# Minibinder designs for a DUF4304 domain-containing protein

The target is a DUF4304 domain-containing protein from Sphingomonas sp. LM7.

Target sequence: MESKFKQVLAATSTTLKAAGFTKRGTSFRRKYDDNIAIIDFQKSTDNSAQALKFTINLGVISSKLLSRWDPEKLPSKQTVWEAPLRERIGTLAYGEDRWWTVTSNEPVSAIENEVTNLIETCAVPFLDQHQSDNALIAMWKRGNSPGLTEGQRVRNLSLLEGAN

Starting 80-residue binder: QFFQFSPEMVAFFSSLSKEEFEAILKVLRVIIEILDDIVDENEDDDDDDDNEEIDEIADILEQIRQFYGEFLFLYLDLFF

The two are predicted to dock like this:
């Protein structure tokens, strides 16, 4: 299962490297200005010996915003799990969560093709649109805050705007 | 497979004191730094390293980071 999952990662890697991402483990990161766009492959904890489930998370990290959190408690490197913008690729593309199941009995080519297409047509364009602080501020002002509670949205907006 | 803590977990963690919360964040940060250094030392220039032990460590690190992120956001909600 792990080798088939790695084939999915490899299949997307060529496209993502061409779009300026670098791979680290099961995540891909791209810096733009001081901000970081992330595409993260998340394995389920409900895997079995015959089946590996995964999904894809998208994130944007604002360096300016994170500097306003308590930096003593932050790791030196951030991942999608600290990102103030987080979105599941299935929600973005299909309007509902999407998990893929990799099995020992089936080839991964259909999964590779679907995932690569979603990354090219949905994930990368979404991150291109939202990677700047101005885009984050505009989104949060409209009340759109994927991955945040209302309180988190208001706090992050105040902190990021106050930094100007 | 959950992106977020269950309501039961939120209730449990919300019962912690601010000091307990901060201590847990600090310990998690240290663990994350240690595991991240291990993965970094073994994943450098070769794009495809087939080391099962490093893959397992990277999987554990990802789970700890997922927990850390949810815990951090709950901390910010409760005390910021």
């Amino acid at each position: 299962m792990e080798s088939k999952f790695k084939q999915v990662l490899a299949a997307t890697s060529t496209t993502l490297k061409a779009a300026g991402f670098t791979k680290r483990g099961t995540s891909f990161r791209r810096k733009y200005d001081d901000n970081i766009a992330i595409i993260d492959f998340q394995k389920s904890t409900d895997n079995s010996a015959q089946a590996l489930k995964f999904t894809i998370n998208l994130g944007v990290i604002s360096s300016k915003l994170l500097s306003r959190w308590d930096p003593e408690k932050l790791p030196s490197k951030q991942t999608v799990w600290e990102a103030p913008l987080r979105e599941r690729i299935g929600t973005l593309a299909y309007g509902e969560d999407r998990w893929w199941t990799v099995t020992s009995n089936e080839p991964v080519s259909a999964i590779e093709n679907e995932v690569t297409n979603l990354i090219e047509t949905c994930a990368v364009p979404f991150l291109d649109q939202h990677q700047s602080d101005n885009a984050l501020i505009a989104m949060w002002k409209r009340g759109n805050s994927p991955g945040l509670t209302e309180g988190q949205r208001v706090r992050n907006l105040s902190l990021l705007e106050g930094a100007n | 497979q959950f992106f977020q803590f269950s309501p039961e977990m939120v209730a449990f963690f919300s019962s912690l004191s601010k000091e307990e919360f901060e201590a847990i964040l600090k310990v998690l940060r240290v663990i994350i730094e240690i595991l991240d250094d291990i993965v970094d030392e073994n994943e450098d220039d070769d794009d495809d390293d087939d080391n099962e032990e490093i893959d397992e460590i990277a999987d554990i690190l990802e789970q700890i980071r997922q927990f850390y992120g949810e815990f951090l956001f709950l901390y910010l909600d409760l005390f910021f």

Nothing here has been measured: every structure and every effect on binding is a computational prediction.

## Design 1

The starting binder is changed by Q1R/L25Y/E43Q, and the predicted result is enhanced binding. At the N-terminus, R1 gains a backbone hydrogen bond to target R88, while loop residue Q43 gains one to the backbone of target G25. Y25 rests against target K73, as the leucine did. The new bonds may explain the gain, though no substitution is tested alone. This becomes the running best.

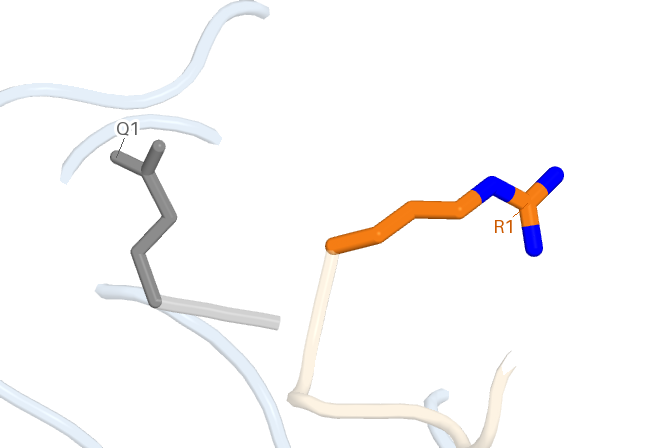
Q1R, with the old binder overlaid on the new pose and the old side chain gray and the new orange; target residues, blue in the close-ups, are too distant to appear here. Each close-up shows one of several predicted models, with close polar atoms joined by dashes; the text counts only contacts that most of the models share.

## Design 2

Put simply, I32M/D47A/F80Y is predicted to make the binder stick less tightly than the running best. In helix 2, M32 only grazes target P75, which the isoleucine packed against. The C-terminal F80 lay against target R68, W69 and R155, whereas tyrosine just brushes R155. Position 47 makes no lasting contact either way, so lost packing is the likelier cause.

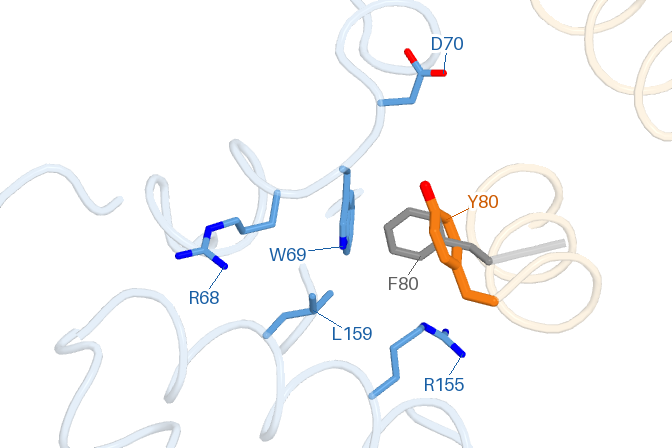
F80Y with target R68, W69, D70, R155 and L159.

## Design 3

The R1Q/V30T/F80L variant shows better predicted binding and becomes the running best. The restored Q1 hydrogen-bonds through the backbone to target D97 as well as R88, so arginine is not needed there. L80 keeps target W69 and R155, and binder L76 now also reaches R155, suggesting that a compact hydrophobic side chain fits this corner. T30 stays off the interface.

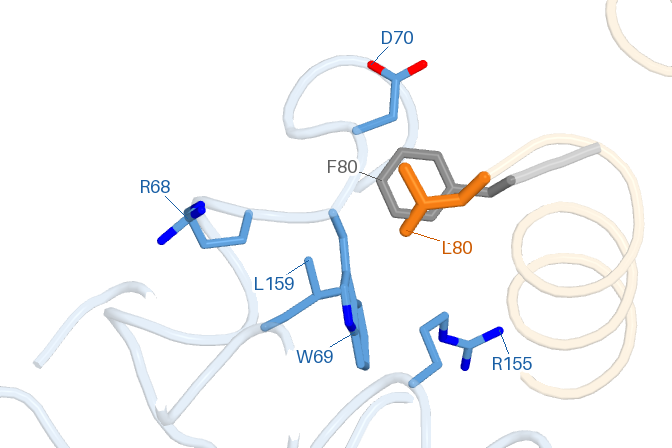
F80L with target R68, W69, D70, R155 and L159.

## Design 4

The computed effect of F3P/Q43E/Y68R on binding is about neutral, and the running best stands. P3 adds packing on target W81. In helix 3, R68 trades the tyrosine's hydrogen bond to the target K73 backbone for a salt bridge with target E82. E43 drifts out of contact, and binder E33 loses its hydrogen bonds to target S76. Gains and losses may cancel.

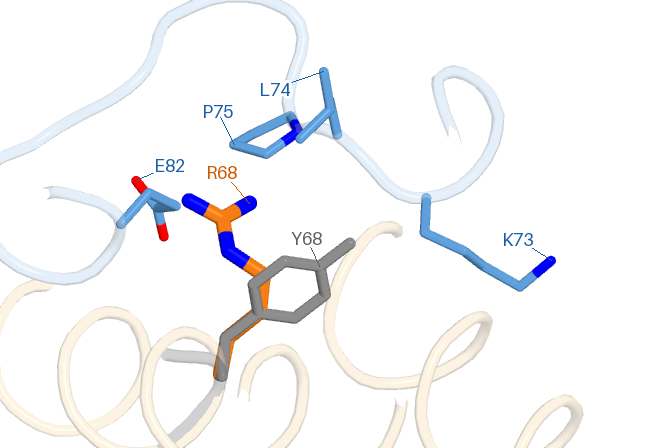
Y68R with target K73, L74, P75 and E82.

## Design 5

The binder is changed by E22S/Y25F/D48I/D77V, and impaired binding is predicted. Three salt bridges disappear: binder E22 to target K73, D48 to target K23, and D77 to target R155. S22 offers a hydrogen bond instead, I48 and V77 offer only packing, and F25 still touches target K73. These basic target residues probably prefer acidic partners.

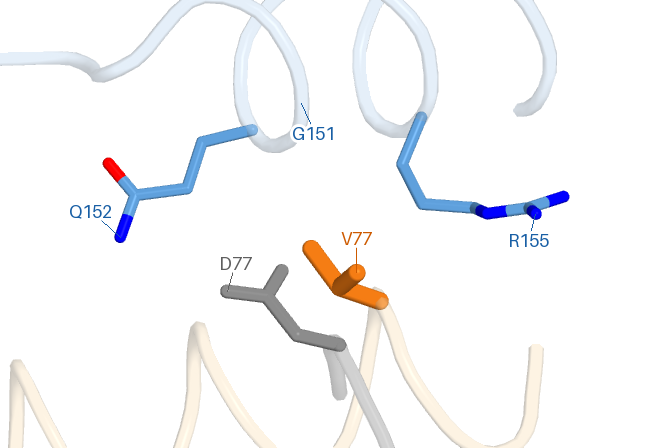
D77V with target G151, Q152 and R155.

## Design 6

Put simply, D46F/Q63R/L76F loosens the binder's predicted hold. F46 gives up a loop salt bridge with target K17 for no steady contact, while R63 still touches target T45. In helix 3, F76 keeps target W69 but loses R155, and neighbouring binder residues L72 and Y75 lose contacts too. The ring may fit this spot less well than leucine.

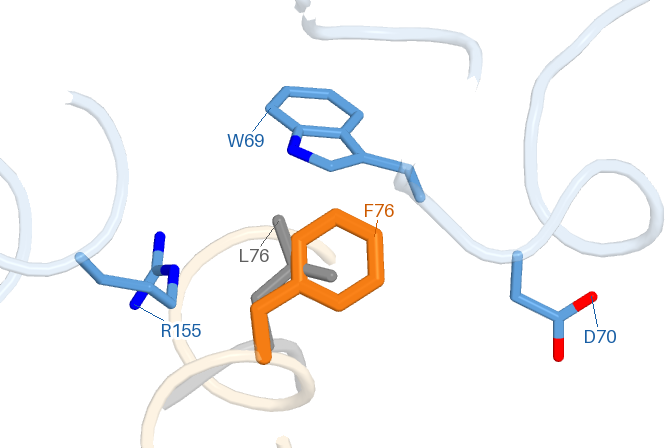
L76F with target W69, D70 and R155.

## Design 7

The E22Q/D49Y/Q66H/D77K variant shows far poorer predicted binding. The complex is too uncertain for new contacts to be read. The substitutions remove the acids paired with target K73 and R155, and alter residues that met target K6 and W81. K77 might also be repelled by target R155, but its share of the loss is unknown.

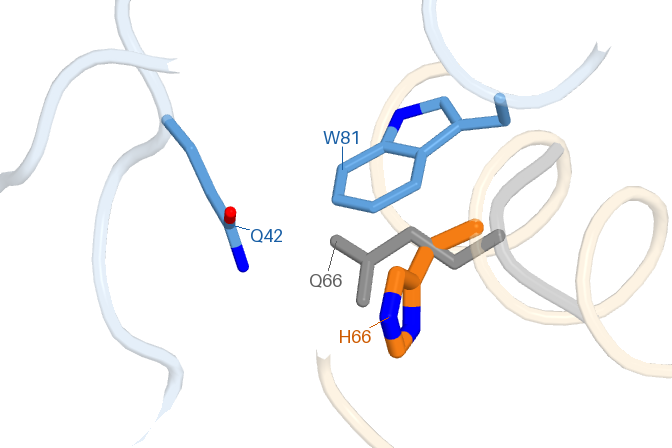
Q66H with target Q42 and W81.

## Design 8

The modelled effect of F2I/D55R/Y75S on binding is negative. The smaller I2 keeps target W81, R86 and E87 but no longer reaches N57. In helix 3, R55 puts a positive charge beside target K6, where aspartate formed a salt bridge. S75 loses both the tyrosine's hydrogen bond to target D70 and its packing on target K73. Any of these could contribute.

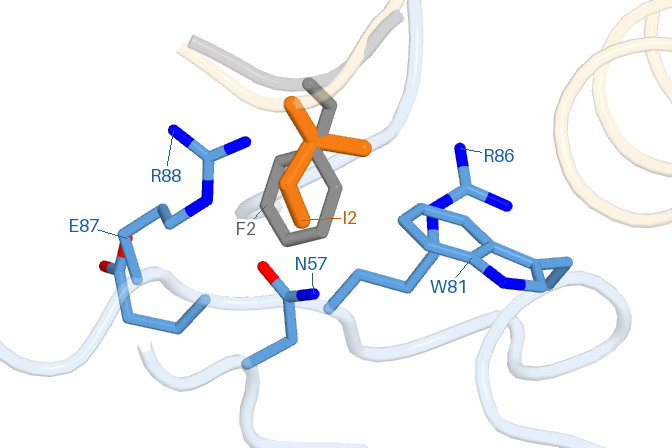
F2I with target N57, W81, R86, E87 and R88.

## Design 9

The binder is changed by D40S/L76I/L80M, with impaired binding as the predicted consequence. In helix 2, S40 offers a hydrogen bond to target R24 in place of salt bridges to target R24 and K77. I76 keeps the leucine's partners, but M80 loses target R155, and binder D77 loses its polar links to target Q152 and R155. Even conservative hydrophobic swaps may unsettle this end.

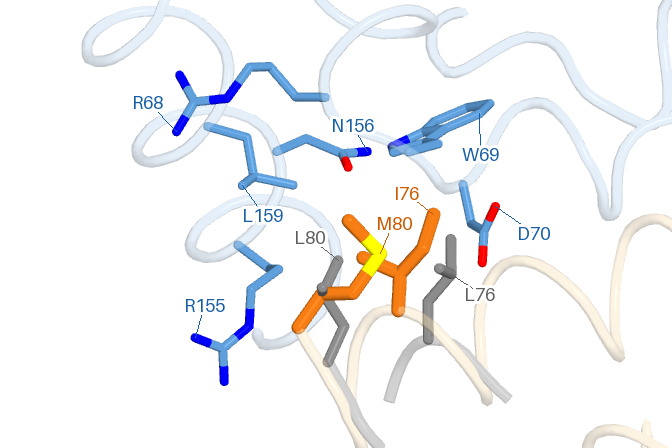
L80M and L76I with target R68, W69, D70, R155, N156 and L159.

## Design 10

Put simply, E22N/D55I/L72E is expected to make the binder stick far less tightly. N22 lets go of target K73, and I55 forfeits the salt bridge with target K6. E72 bonds to target W69 and K73 but loses the leucine's packing on target L74 and E82. Binder Y25 and I32 also lose their packing, so the new polar contacts apparently cannot offset a loosened helix 2.

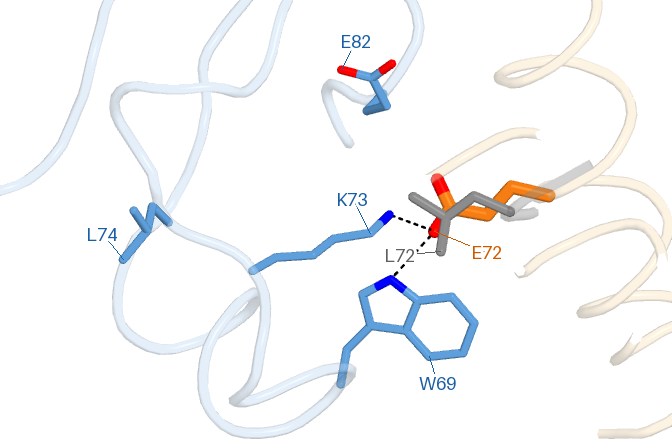
L72E with target W69, K73, L74 and E82.

## Design 11

The R29H/E33S/D40A variant shows poorer computed binding. All three positions lie in helix 2. H29 hydrogen-bonds to the backbone of target L74 rather than E72. S33 loses the glutamate's hold on target P75 and S76, and A40 cannot pair with target R24 or K77. Binder D36 picks up target R24, seemingly without making up the difference.

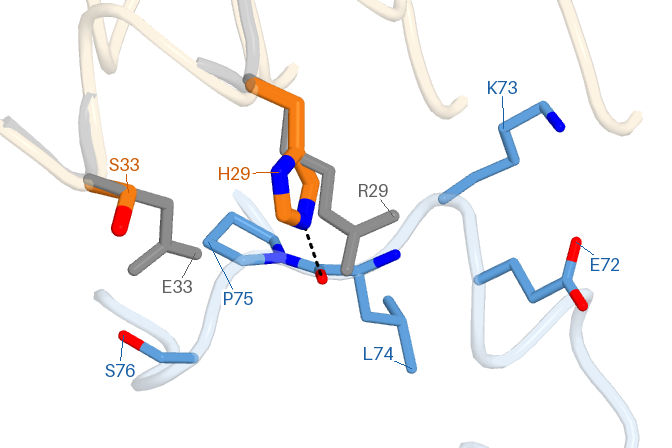
R29H and E33S with target E72, K73, L74, P75 and S76.

## Design 12

The predicted effect of D49S/Q66N/L80D on binding is strongly negative. S49 and N66 keep their contacts with target K6 and W81, respectively. D80 leaves target W69 and scarcely meets R155, despite its complementary charge. This suggests that position 80 needs hydrophobic packing, although binder E22 and L72 also lose contacts.

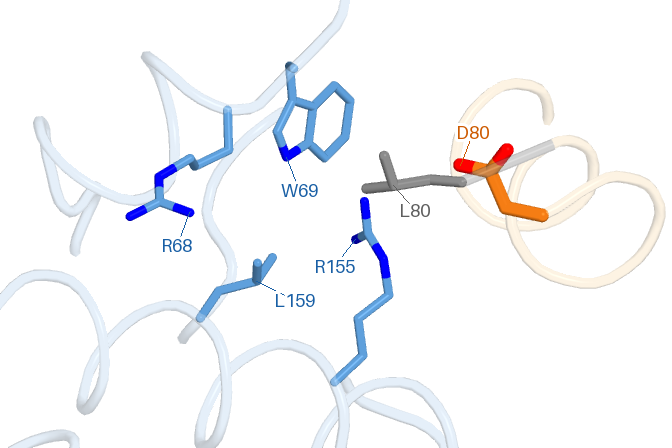
L80D with target R68, W69, R155 and L159.

## Design 13

The binder is changed by F2M/Y25K/R65F, and a severe impairment of binding is predicted. No reliable arrangement emerges, so only the old contacts offer clues. Binder F2 packed on target N57, W81, R86 and E87, while R65 bonded to target E82 and the K77 backbone, which phenylalanine's side chain cannot do. K25 would also bring a like charge toward target K73.

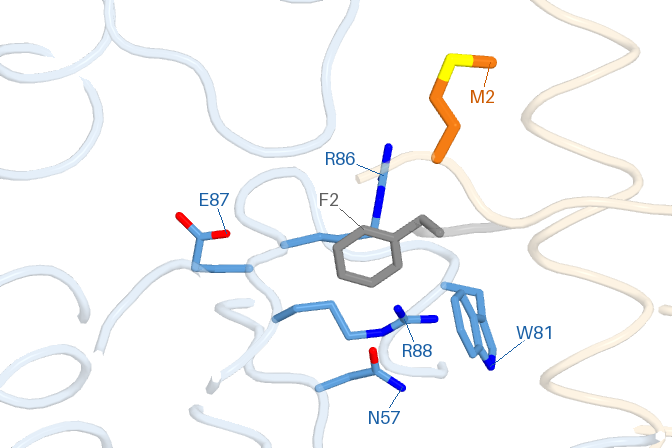
F2M with target N57, W81, R86, E87 and R88.

## Design 14

Put simply, R65Q/F73R/L76E weakens the binder's predicted grip. Q65 keeps only its packing on target T79. R73 gives up the phenylalanine's contacts with target W69 and E82 and sits near the like charge of target R86. E76 forms salt bridges with target R68 and R155, but these apparently do not outweigh the losses along helix 3.

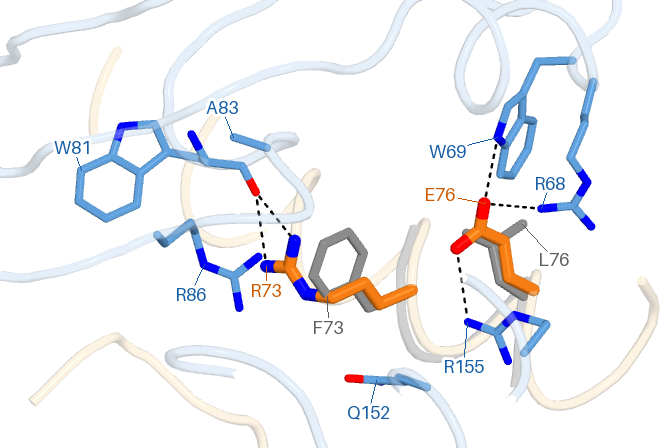
F73R and L76E with target R68, W69, W81, A83, R86, Q152 and R155.

## Design 15

The Q1K/Y68L/L76Y variant shows much poorer modelled binding. K1 preserves the N-terminal backbone bonds. L68 loses the hydrogen bond to the target K73 backbone and the packing on target P75. Y76 reaches target L159 as well as W69 and R155, yet binder E22, Y25 and I32 all lose contacts. The changes in helix 3 may displace helix 2.

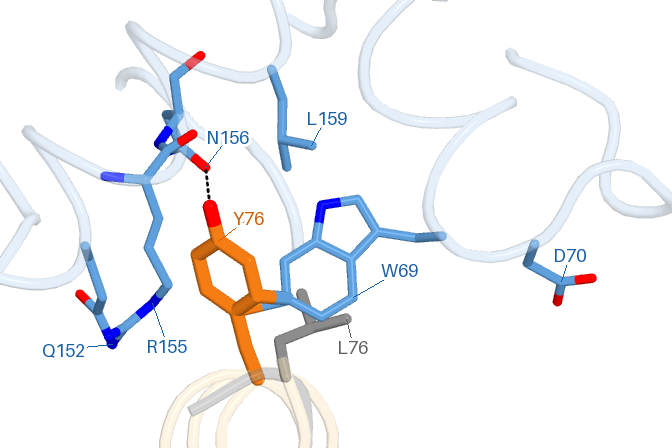
L76Y with target W69, D70, Q152, R155, N156 and L159.

## Design 16

The computed effect of R29K/R65Q/L76E on binding is negative. K29 swaps a backbone hydrogen bond for salt bridges with target D70 and E72, and E76 pairs with target R155. However, Q65 again retains only target T79, and helix 2 loses contacts with target K73 and P75. Added charge pairs seem a poor exchange for these.

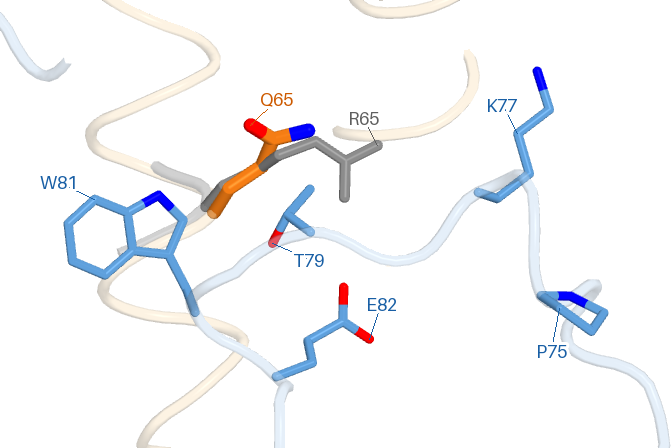
R65Q with target P75, K77, T79, W81 and E82.

## Design 17

The binder is changed by E22D/Y25L/E33D, and enhanced binding is predicted. D22 keeps the salt bridge with target K73, L25 packs on that lysine, and D33 keeps the hydrogen bonds to target S76. Binder R29 and Y75 add packing on target L74 and D70, respectively. Shorter side chains may seat helix 2 more snugly, though the contacts change too little to be sure. This replaces design 3 as the running best.

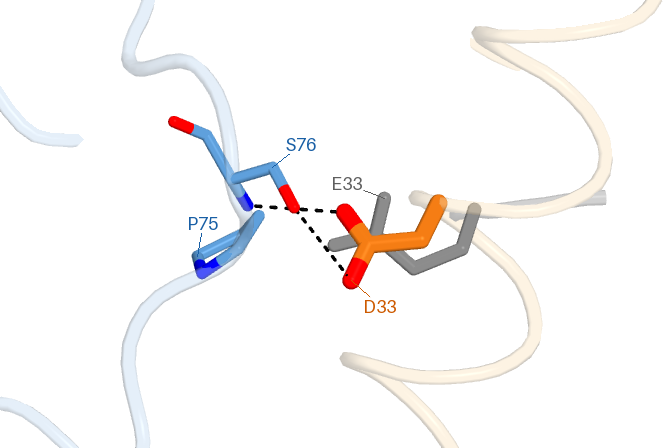
E33D with target P75 and S76.

## Design 18

Put simply, F3P/E20Q/D50R/Y68R is predicted to make the binder stick more tightly, and it becomes the running best. P3 packs on target W81, while binder F2 shifts from target E87 and R88 toward V80. R68 keeps the hydrogen bond to the target K73 backbone but sheds the tyrosine's packing. Q20 and R50 make no steady contact. F3P and Y68R also appear in the roughly neutral design 4, so the gain may depend on the accompanying changes.

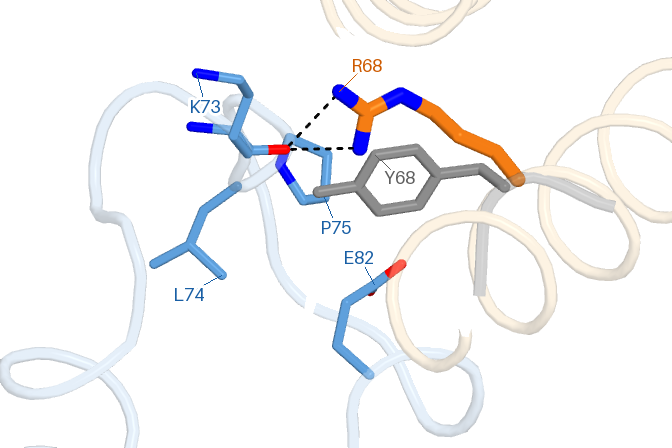
Y68R with target K73, L74, P75 and E82.

## Resulting binder

Design 18 is the best overall, with a confidently modelled interface and far better predicted binding than the start. Its net changes are F3P/E20Q/E22D/V30T/E33D/E43Q/D50R/Y68R/F80L.

Final sequence: QFPQFSPEMVAFFSSLSKEQFDAILKVLRTIIDILDDIVDENQDDDDDDRNEEIDEIADILEQIRQFRGEFLFLYLDLFL

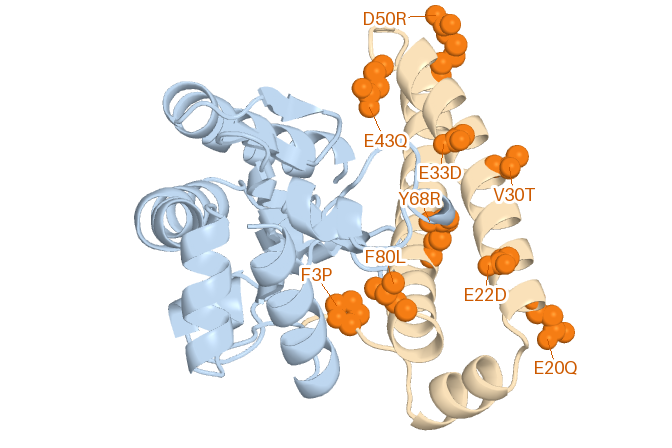
The final complex, with the target pale blue, the binder pale orange and side chains that differ from the start as orange spheres.

## What the target wants

Because substitutions are always tested in groups, these preferences are inferences. The predictions favor acids facing the target's basic residues: binder D22 at K73, D36 and D40 at R24 and K77, D55 at K6, and D77 at R155. Every design that neutralizes or reverses binder position 22, 40, 55 or 77 fares worse. Binder D59 and E70 add salt bridges to target K43 and R86, and an acid at 33 suits target S76.

The target's two interface tryptophans appear to want close packing. Binder F2, P3, R65 and Q66 surround W81, while F73, L76 and L80 cover W69. Leucine fares best at 76 and 80. Around target K73, the predictions favor hydrophobic residues at binder positions 25 and 72 and hydrogen-bond donors at 68 and 75.

They argue against replacing binder F2, R29 or R65, placing positive charge beside target K6, R86 or R155, and exchanging hydrophobic side chains at binder positions 72, 73, 76 or 80 for charged ones, even where a new salt bridge forms.